# Nanobody substitutions against an arthropod Kelch-like protein 5

A strand glutamate marks the site on arthropod Kelch-like protein 5, where it meets the framework and CDR3 of a starting nanobody. All structures and effects on binding described here are computed rather than measured.

Target sequence: MSKRRDGVGVGVVNGCLYALGGNDSSASNPNFSRFDCVERYDPKTDTWTMVAPMSVPRSEVGVCVLGDRLMAVGGYDGQQCLTLVEAYDPHLNEWEPVAPLKTGRAGLCVAVVKNLTQ

Starting nanobody: QVQLQESGGGLVQAGGSLRLSCAASGTISSIIRMGWYRQAPGKERELVASISSEGNTYYADSVKGRFTISRDNAKNTVYLQMNSLKPEDTAVYYCAVTMIPSRYDRELYKYWGQGTQVTVSS

Co-folded model of the target and the binder:
């Protein structure tokens, strides 16, 4: 990872590891210590690459994979637990909004059991 | 409703510069992130650069050091300064904004401009 971060959300899609957001607990101003950045680790090249950032800086983001997309669910922005949910398409390097949570949540353990009927 | 008005595209020789701008108008409450995408013929759309309301920037590796994104929050306007242009930068450039429409809104919305052509001749 290219930055020191706590409370990073992590997911795997298409054989690459993604690190989402987080918090720099050593930052001098805690109100501006959260990251919107997203990094992809490619194990074939042993490299981290910055990809498109999320819309909102957040830590403790719930992460799961739905289809070919990485879901960033809720999190904490330094003041409140968020309802925001975004989906990342790794082929387009693009985040799009999806329906929000009804209640703000941070520190979620999120799992999607894909193809349960198989 | 939100309208995006792009300007500044055109034809330029390799090594030249262009400055794109995009102004957002209409029913606007909070624009969180503004950015530029591009799509060359026969290729998928790609994110070029984006900037948050707090000034945090992202650049695609192909444009780092050559392109600079900035925004004027008072005017709801984003700019892309494109220097050292190459023929590979030829594409339709689209403005995109992500916003929350109202103060109680729990949703993000993404809006797209109609695109402006940038052509870089060798």
């Amino acid at each position: 990872m290219s930055k020191r971060r706590d409370g990073v959300g992590v997911g795997v899609v298409n054989g690459c590891l993604y690190a989402l957001g987080g918090n720099d607990s050593s930052a001098s101003n805690p109100n501006f210590s959260r990251f919107d950045c997203v990094e992809r680790y490619d194990p074939k090249t042993d490299t981290w690459t910055m990809v498109a950032p999320m819309s909102v800086p957040r830590s403790e983001v719930g992460v799961c994979v739905l289809g070919d997309r990485l879901m960033a669910v809720g999190g904490y922005d330094g003041q409140q637990c968020l309802t925001l949910v975004e989906a990342y398409d790794p082929h387009l390097n693009e985040w799009e909004p999806v329906a929000p949570l009804k209640t703000g949540r941070a520190g979620l353990c999120v799992a999607v059991v894909k193809n349960l009927t198989q | 409703q939100v309208q995006l008005q792009e300007s500044g595209g055109g034809l330029v020789q390799a090594g030249g510069s262009l400055r794109l701008s995009c102004a957002a108008s209409g029913t606007i409450s909070s624009i969180i992130r503004m950015g530029w995408y591009r799509q060359a013929p026969g290729k998928e759309r790609e994110l070029v650069a984006s900037i948050s309301s707090e000034g945090n920037t992202y650049y695609a590796d192909s444009v780092k050091g050559r392109f600079t994104i900035s925004r004027d929050n008072a005017k709801n306007t984003v700019y892309l300064q494109m220097n050292s242009l190459k023929p590979e930068d030829t594409a339709v450039y689209y403005c995109a904004v992500t916003m929350i429409p109202s103060r109680y809104d729990r949703e993000l919305y993404k809006y797209w401009g109609q695109g402006t052509q940038v052509t870089v001749s060798s």

Numbering is sequential along each chain, not by an antibody scheme. The glutamate, target Glu94, forms salt bridges with binder Arg45 and Lys110 and packs against binder Tyr37 and Trp112. Each design is built on the current lead, initially the starting nanobody, and compared with it.

## CDR1 and CDR3

Design 1 combines R33V, R106K and K110E. Binder Arg33 pairs with target Asp36, packs on Pro53 and hydrogen-bonds to the Met54 backbone. Binder Arg106 rests on target Thr83, while Lys110 engages target Glu94, Pro97 and the Trp95 backbone. Predicted binding is far worse, and no reliable pose emerges. Removing both salt bridges and placing an acid beside target Glu94 is a likely cause.

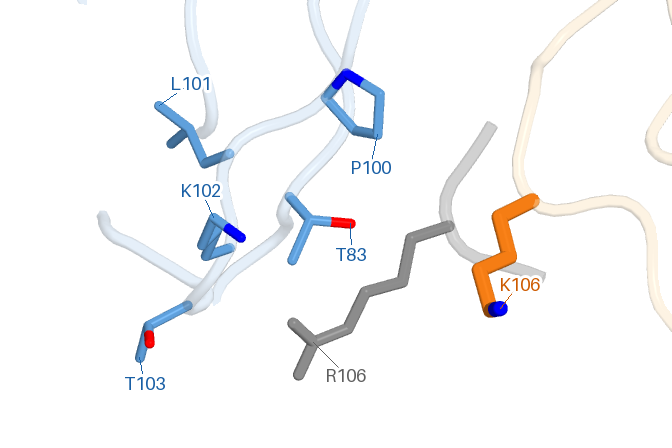
R106K overlaid on the earlier pose near target Thr83 and Pro100, with the old side chain gray, the new one orange and target residues blue. Only one of the repeated predictions is pictured each time, with dashes for its possible hydrogen bonds; the text follows the consensus of the predictions, so the two can differ.

Design 2 carries I32Y, E107Q and L108V. Binder Ile32 contacts target Ser55, Glu107 contacts target Pro100, and Leu108 lies across target Leu84, Glu86 and Pro97. Introducing these substitutions is expected to lower binding sharply, and the placement becomes uncertain. Valine may be too short to fill the leucine's space, although the other changes could contribute.

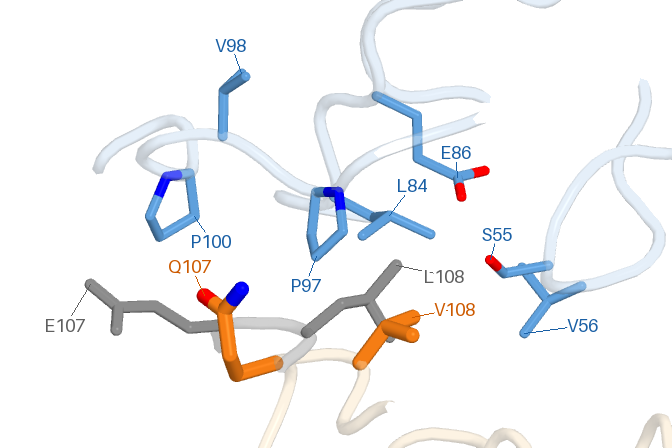
L108V and E107Q near target Leu84, Glu86, Pro97 and Pro100.

Design 3 makes D105S and Y109R. Binder Asp105 has no stable contact, and Tyr109 only grazes target Pro97. Swapped into the current lead, the pair boosts predicted binding and is carried forward. Ser105 remains free and Arg109 still grazes the proline, so contacts do not explain the gain. A more positive CDR3 may suit the nearby target glutamates.

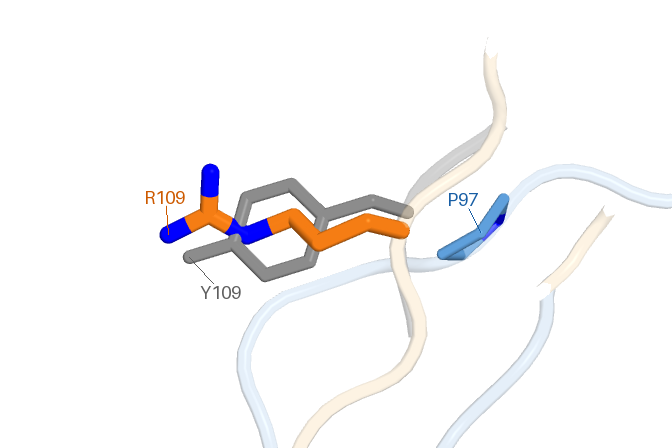
Y109R beside target Pro97.

Design 4 brings I32D, T98V and R106P. Binder Ile32 now packs on target Ser55 and Val56, and Thr98 brushes Ser55. Binder Arg106 touches target Thr83 and Pro100, with hydrogen bonds to Thr83 and the Lys102 backbone. Bearing these substitutions, the binder is predicted to bind more strongly and becomes the current lead. Asp32 keeps the target Val56 contact, Val98 and Arg33 pack on target Ser55, and Pro106 makes only glancing contact. Closer packing and a stiffer CDR3 may offset the lost hydrogen bonds.

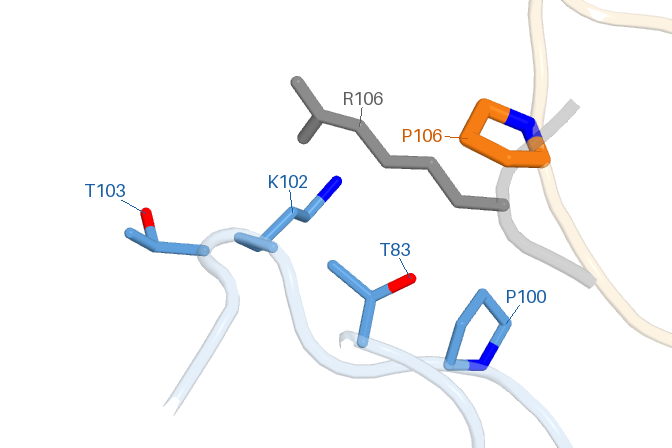
R106P near target Thr83, Pro100 and Lys102.

## The surface around target Pro53, Ser55 and Pro97

Design 5 combines S50R, V98I and L108V. Binder Ser50 skims target Pro53, Val98 packs on target Ser55, and Leu108 covers target Leu84, Glu86 and Pro97. Against the current lead, modelled binding is much worse, with no dependable pose. The larger residues at 50 and 98 may crowd the interface while the valine leaves a gap.

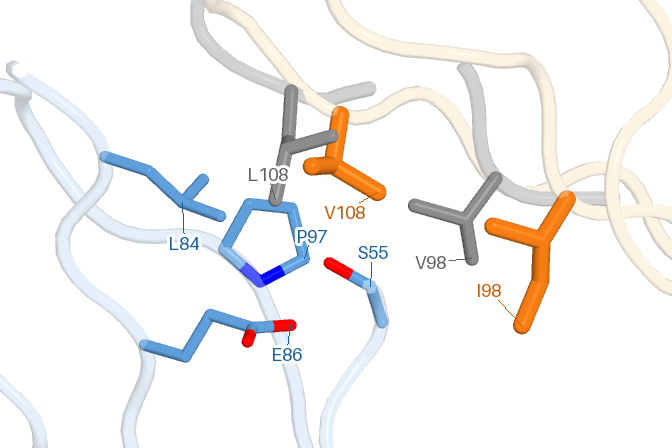
L108V and V98I near target Ser55, Leu84 and Pro97.

Design 6 pairs E54S with L108M, replacing the residue on target Phe32 and the leucine over target Leu84, Glu86 and Pro97. Introducing them is predicted to lower binding. Ser54 loses steady contact, whereas Met108 retains the leucine's partners and adds target Ser55. Uncovering Phe32, or exchanging leucine for a more flexible chain, could account for the decline.

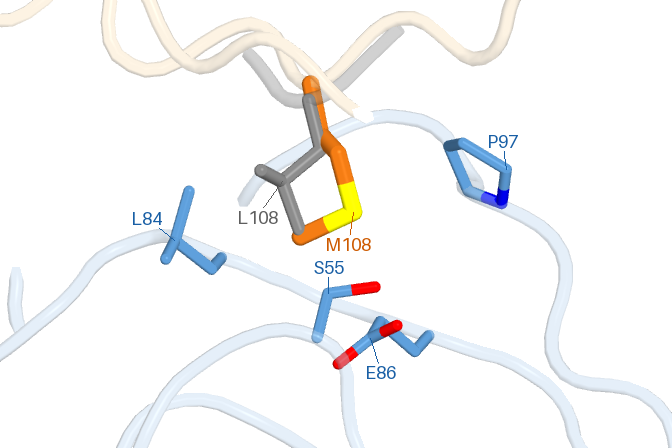
L108M among target Ser55, Leu84, Glu86 and Pro97.

Design 7 makes E54D and V98I, at residues that pack on target Phe32 and Ser55, respectively. In the current lead, these changes severely impair computed binding. Asp54 falls out of contact, and although Ile98 still meets target Ser55, binder Arg33 no longer does. Aspartate seems too short, and isoleucine's extra carbon may disturb neighboring packing.

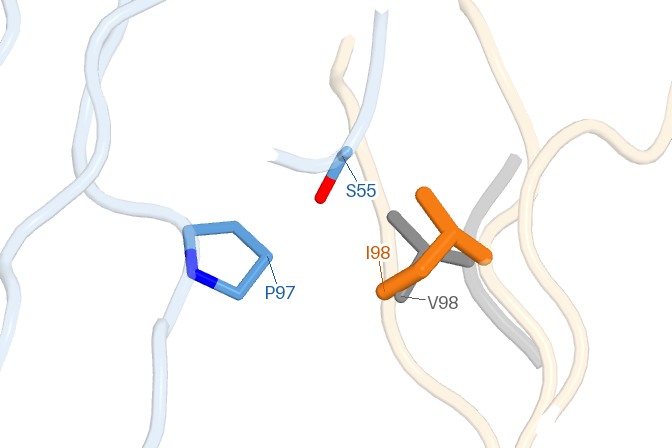
V98I near target Ser55 and Pro97.

Design 8 carries D32Y, S50K and Y58W. Binder Asp32 touches target Val56, and Ser50 lies near target Pro53. Binder Tyr58 spans target Val51, Ala52 and Pro53 and hydrogen-bonds to Asn93. With these substitutions, the binder is expected to bind far less strongly and has no well-defined placement. All three add bulk, and tryptophan probably cannot reproduce the tyrosine's hydrogen bond.

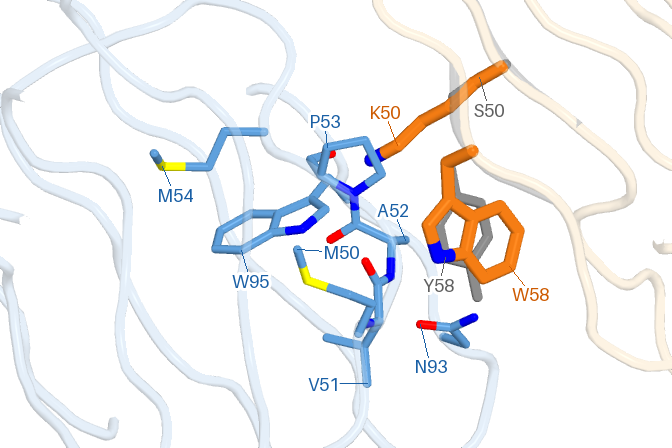
Y58W and S50K overlaid on the earlier pose near target Val51, Pro53 and Asn93.

Design 9 joins S50R with P106A. Binder Ser50 lightly touches target Pro53, as Pro106 does target Thr83 and Pro100. The predicted result is far worse than the current lead, without a credible pose. Every design with a long cation at 50 fares this way, suggesting limited room, though alanine may also loosen CDR3.

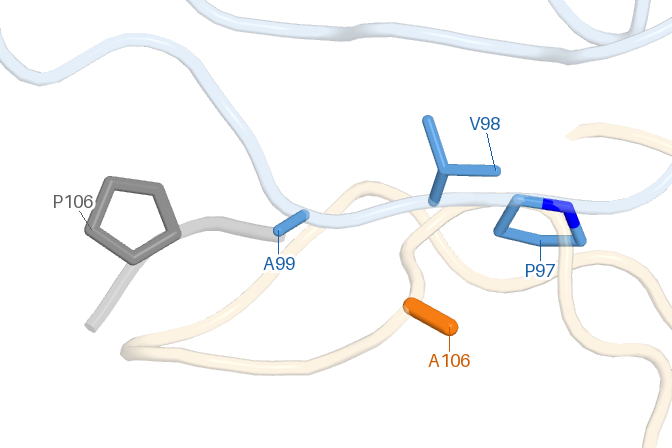
P106A overlaid on the earlier pose, with target Pro97, Val98 and Ala99.

Design 10 combines V98T, Y104P and R109E. Binder Val98 sits on target Ser55, Tyr104 has no persistent partner, and Arg109 grazes target Pro97. Introducing the set is predicted to reduce binding greatly, leaving the pose unresolved. Threonine is tolerated in the starting nanobody, so a distorted loop or added negative charge seems the likelier cause.

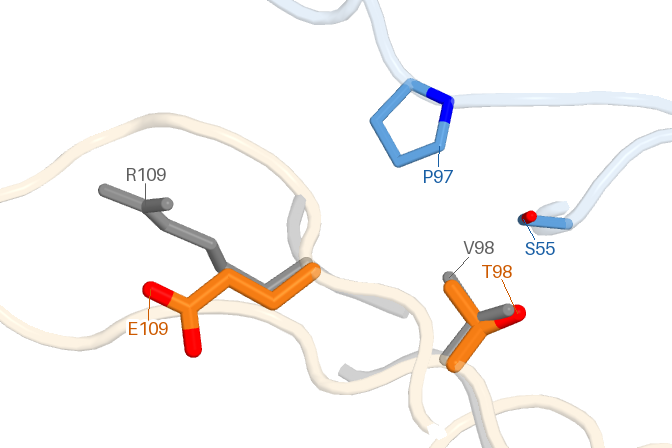
V98T and R109E near target Ser55 and Pro97.

Design 11 makes S52Y and I100Q. Binder Ser52 just reaches target Asp36, and Ile100 packs on target Leu84. Swapped into the current lead, the pair greatly impairs modelled binding and yields no trustworthy pose. Tyrosine may crowd the salt bridge at Asp36, and glutamine is a poorer partner for a leucine.

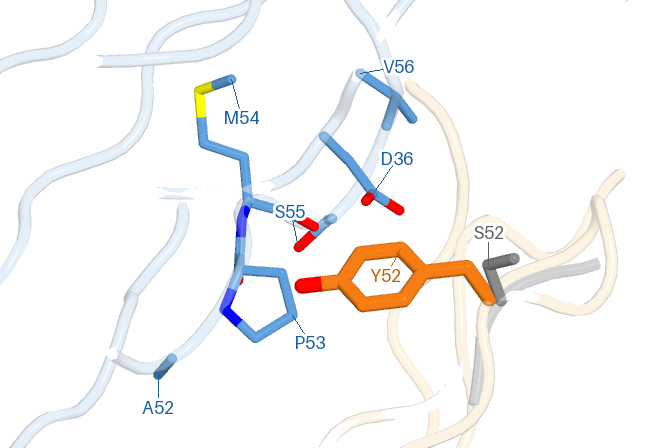
S52Y overlaid on the earlier pose near target Asp36, Pro53 and Met54.

Design 12 carries S52H and L108K, altering the serine near target Asp36 and the leucine over target Leu84, Glu86 and Pro97. The resulting binder is predicted to bind much less strongly and cannot be placed reliably. A ring at 52 may again be too large. Lysine could in principle pair with target Glu86, but its charge would sit among nonpolar side chains.

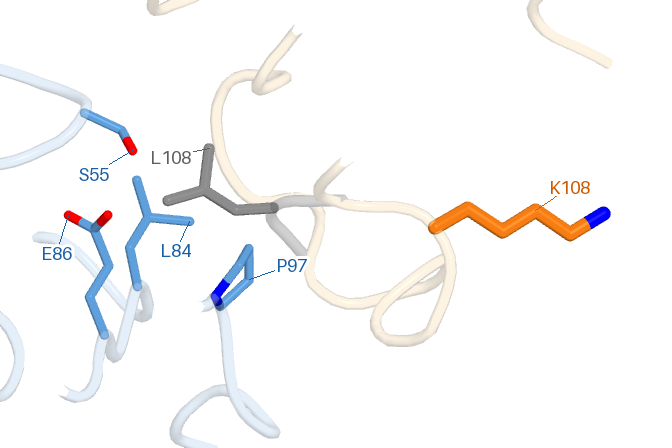
L108K overlaid on the earlier pose near target Leu84, Glu86 and Pro97.

## The flanks at target Thr83 and Phe32

Design 13 pairs P106R with E107V. Binder Pro106 skims target Thr83 and Pro100, and Glu107 packs on Pro100. Predicted binding is worse than for the current lead. Arg106 hydrogen-bonds to target Gln80 and, through its backbone, to Thr83, while Val107 only brushes target Leu84 and Pro100. The new bonds apparently do not repay the weaker packing or lost rigidity.

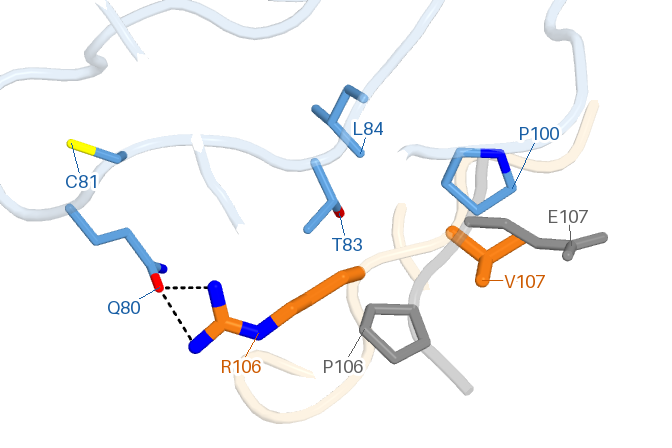
P106R and E107V near target Gln80, Thr83, Leu84 and Pro100.

Design 14 combines E54T, E107F and L108Y. Binder Glu54 contacts target Phe32, Glu107 contacts target Pro100, and Leu108 covers target Leu84, Glu86 and Pro97. Introducing these substitutions is expected to lower binding substantially. Thr54 and Phe107 keep the same partners, but Tyr108 loses target Glu86, suggesting that a flat ring fits this patch poorly.

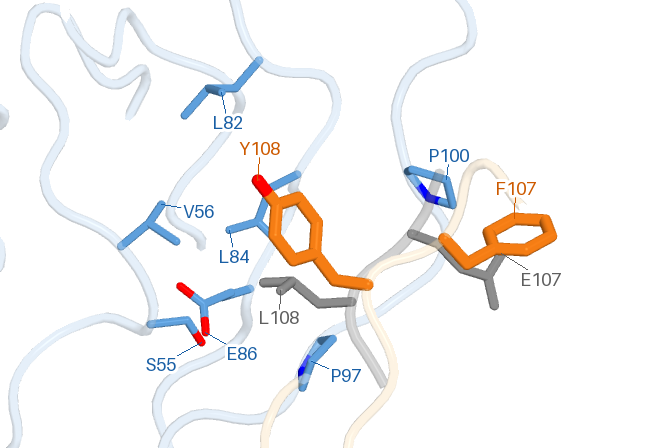
L108Y and E107F near target Leu84, Glu86, Pro97 and Pro100.

Design 15 makes E54Q and Y58E. Binder Glu54 lies on target Phe32, and Tyr58 covers target Val51 to Pro53 while bonding to Asn93. Placed in the current lead, the changes strongly impair predicted binding, and no clear pose remains. Trading a ring for a charge over this nonpolar stretch is plausibly the greater disruption.

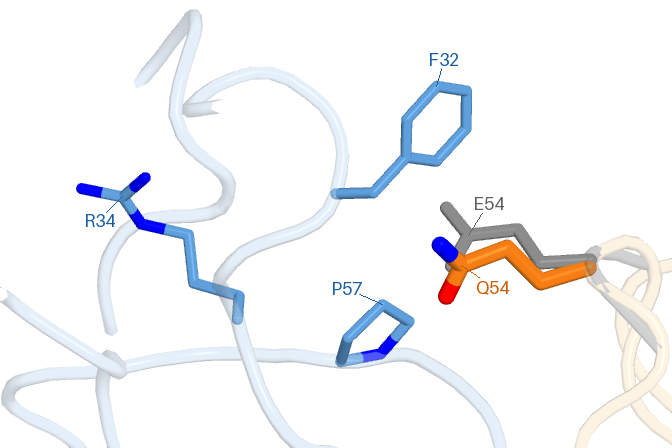
E54Q overlaid on the earlier pose near target Phe32, Arg34 and Pro57.

Design 16 carries R33F and E54F. Binder Arg33 engages target Asp36, Pro53, Ser55 and the Met54 backbone, and Glu54 touches target Phe32. Bearing both phenylalanines, the binder is predicted to bind far more weakly, with an uncertain placement. The loss of arginine's salt bridge and hydrogen bond could mask any effect at 54.

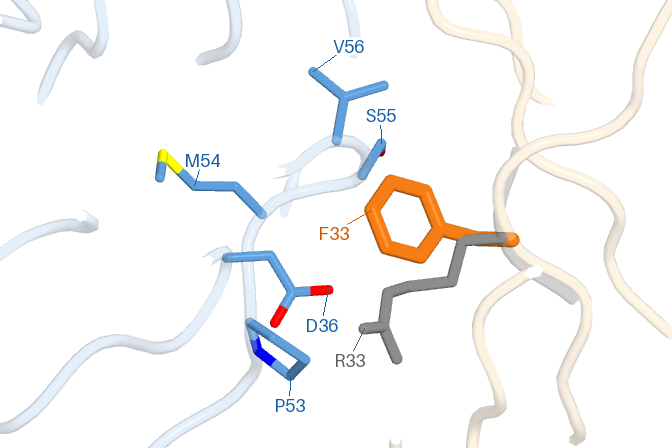
R33F overlaid on the earlier pose near target Asp36, Pro53 and Met54.

Design 17 pairs D32Q with E54Y, at residues that contact target Val56 and Phe32, respectively. Modelled binding is better, and this design becomes the current lead. Gln32 retains target Val56, while Tyr54 packs on both target Phe32 and Pro57. Binder Pro106 also gains a backbone hydrogen bond to target Thr83, and Leu108 reaches target Ser55. Broader ring packing and the removal of two negative charges may both help.

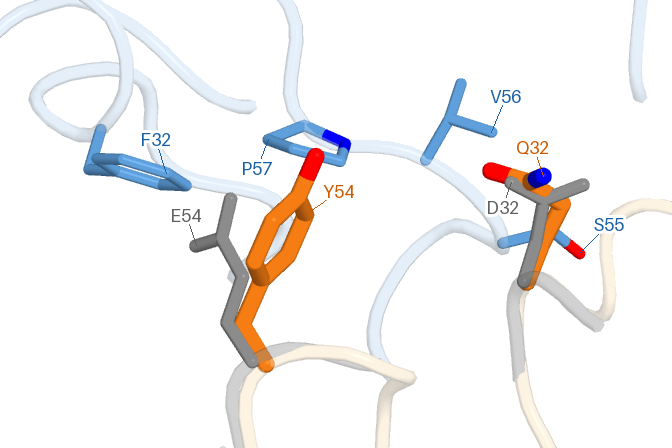
D32Q and E54Y near target Phe32, Val56 and Pro57.

Design 18 combines P106Y, E107S and L108Y. Binder Pro106 bonds to target Thr83, Glu107 packs on target Pro100, and Leu108 contacts target Ser55, Leu84, Glu86 and Pro97. Introducing the three is predicted to lower binding steeply. Tyr106 keeps the backbone bond and packs on Thr83, but Ser107 only grazes Pro100. Tyr108 trades target Ser55 and Glu86 for Val56, and binder Lys110 loses a salt bridge to target Glu96, consistent with a displaced CDR3.

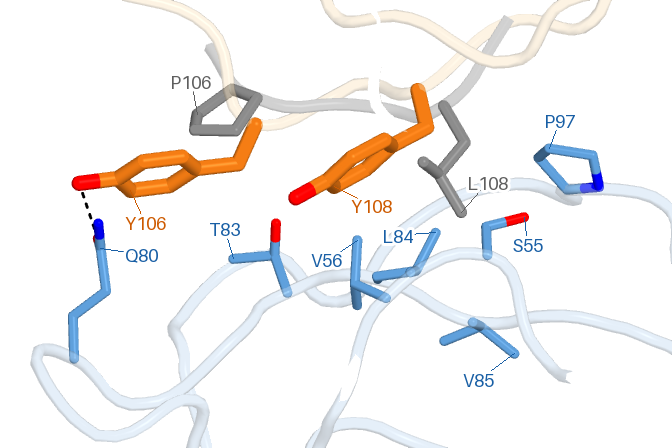
L108Y and P106Y near target Val56, Thr83, Leu84 and Pro97.

Design 19 makes Y58F and L108Y. Binder Tyr58 covers target Val51 to Pro53 and bonds to Asn93, while Leu108 contacts target Ser55, Leu84, Glu86 and Pro97. Swapped into the current lead, the pair greatly impairs computed binding. Phe58 adds target Met50 but lacks the hydroxyl for Asn93. Tyr108 shifts as before, and the bonds from binder Pro106 to target Thr83 and binder Lys110 to target Glu96 disappear, again suggesting that the ring displaces CDR3.

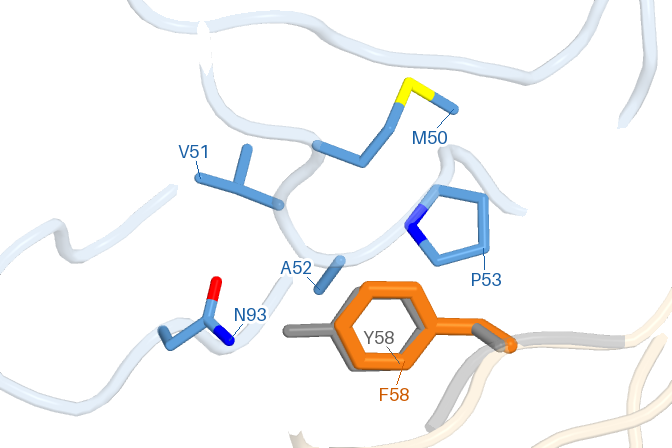
Y58F near target Met50, Val51, Pro53 and Asn93.

## The complete interface

Design 17 is the best overall, differing from the start by I32Q, E54Y, T98V, D105S, R106P and Y109R. Its predicted binding is far better than the starting nanobody's, and its modelled interface is moderately confident.

Final nanobody: QVQLQESGGGLVQAGGSLRLSCAASGTISSIQRMGWYRQAPGKERELVASISSYGNTYYADSVKGRFTISRDNAKNTVYLQMNSLKPEDTAVYYCAVVMIPSRYSPELRKYWGQGTQVTVSS

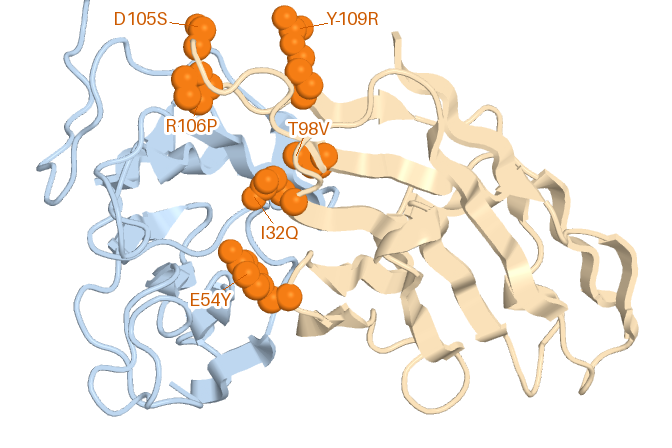
The final complex, with the target pale blue, the binder pale orange and side chains that differ from the start as orange spheres.

No substitution is tested alone, so preferences at individual positions are inferences. The predictions favor cations facing the target's acids: binder Arg33 at Asp36, Arg45 at Glu94, and Lys110 at Glu94 and Glu96. They favor tyrosine at binder position 58, covering target Val51 to Pro53 and bonding to Asn93, and at 54, against target Phe32 and Pro57.

In CDR3, they favor Leu108 over target Leu84 and Pro97, a compact Val98 on target Ser55, Pro106 beside target Thr83 and Glu107 on target Pro100, with no acid at 105 or 109. Glutamine suits binder position 32, beside target Val56. The predictions argue against bulky residues at binder positions 50 and 52, tyrosine at 32, isoleucine at 98, and the tested replacements of Arg33, Tyr58, Ile100, Leu108 and Lys110.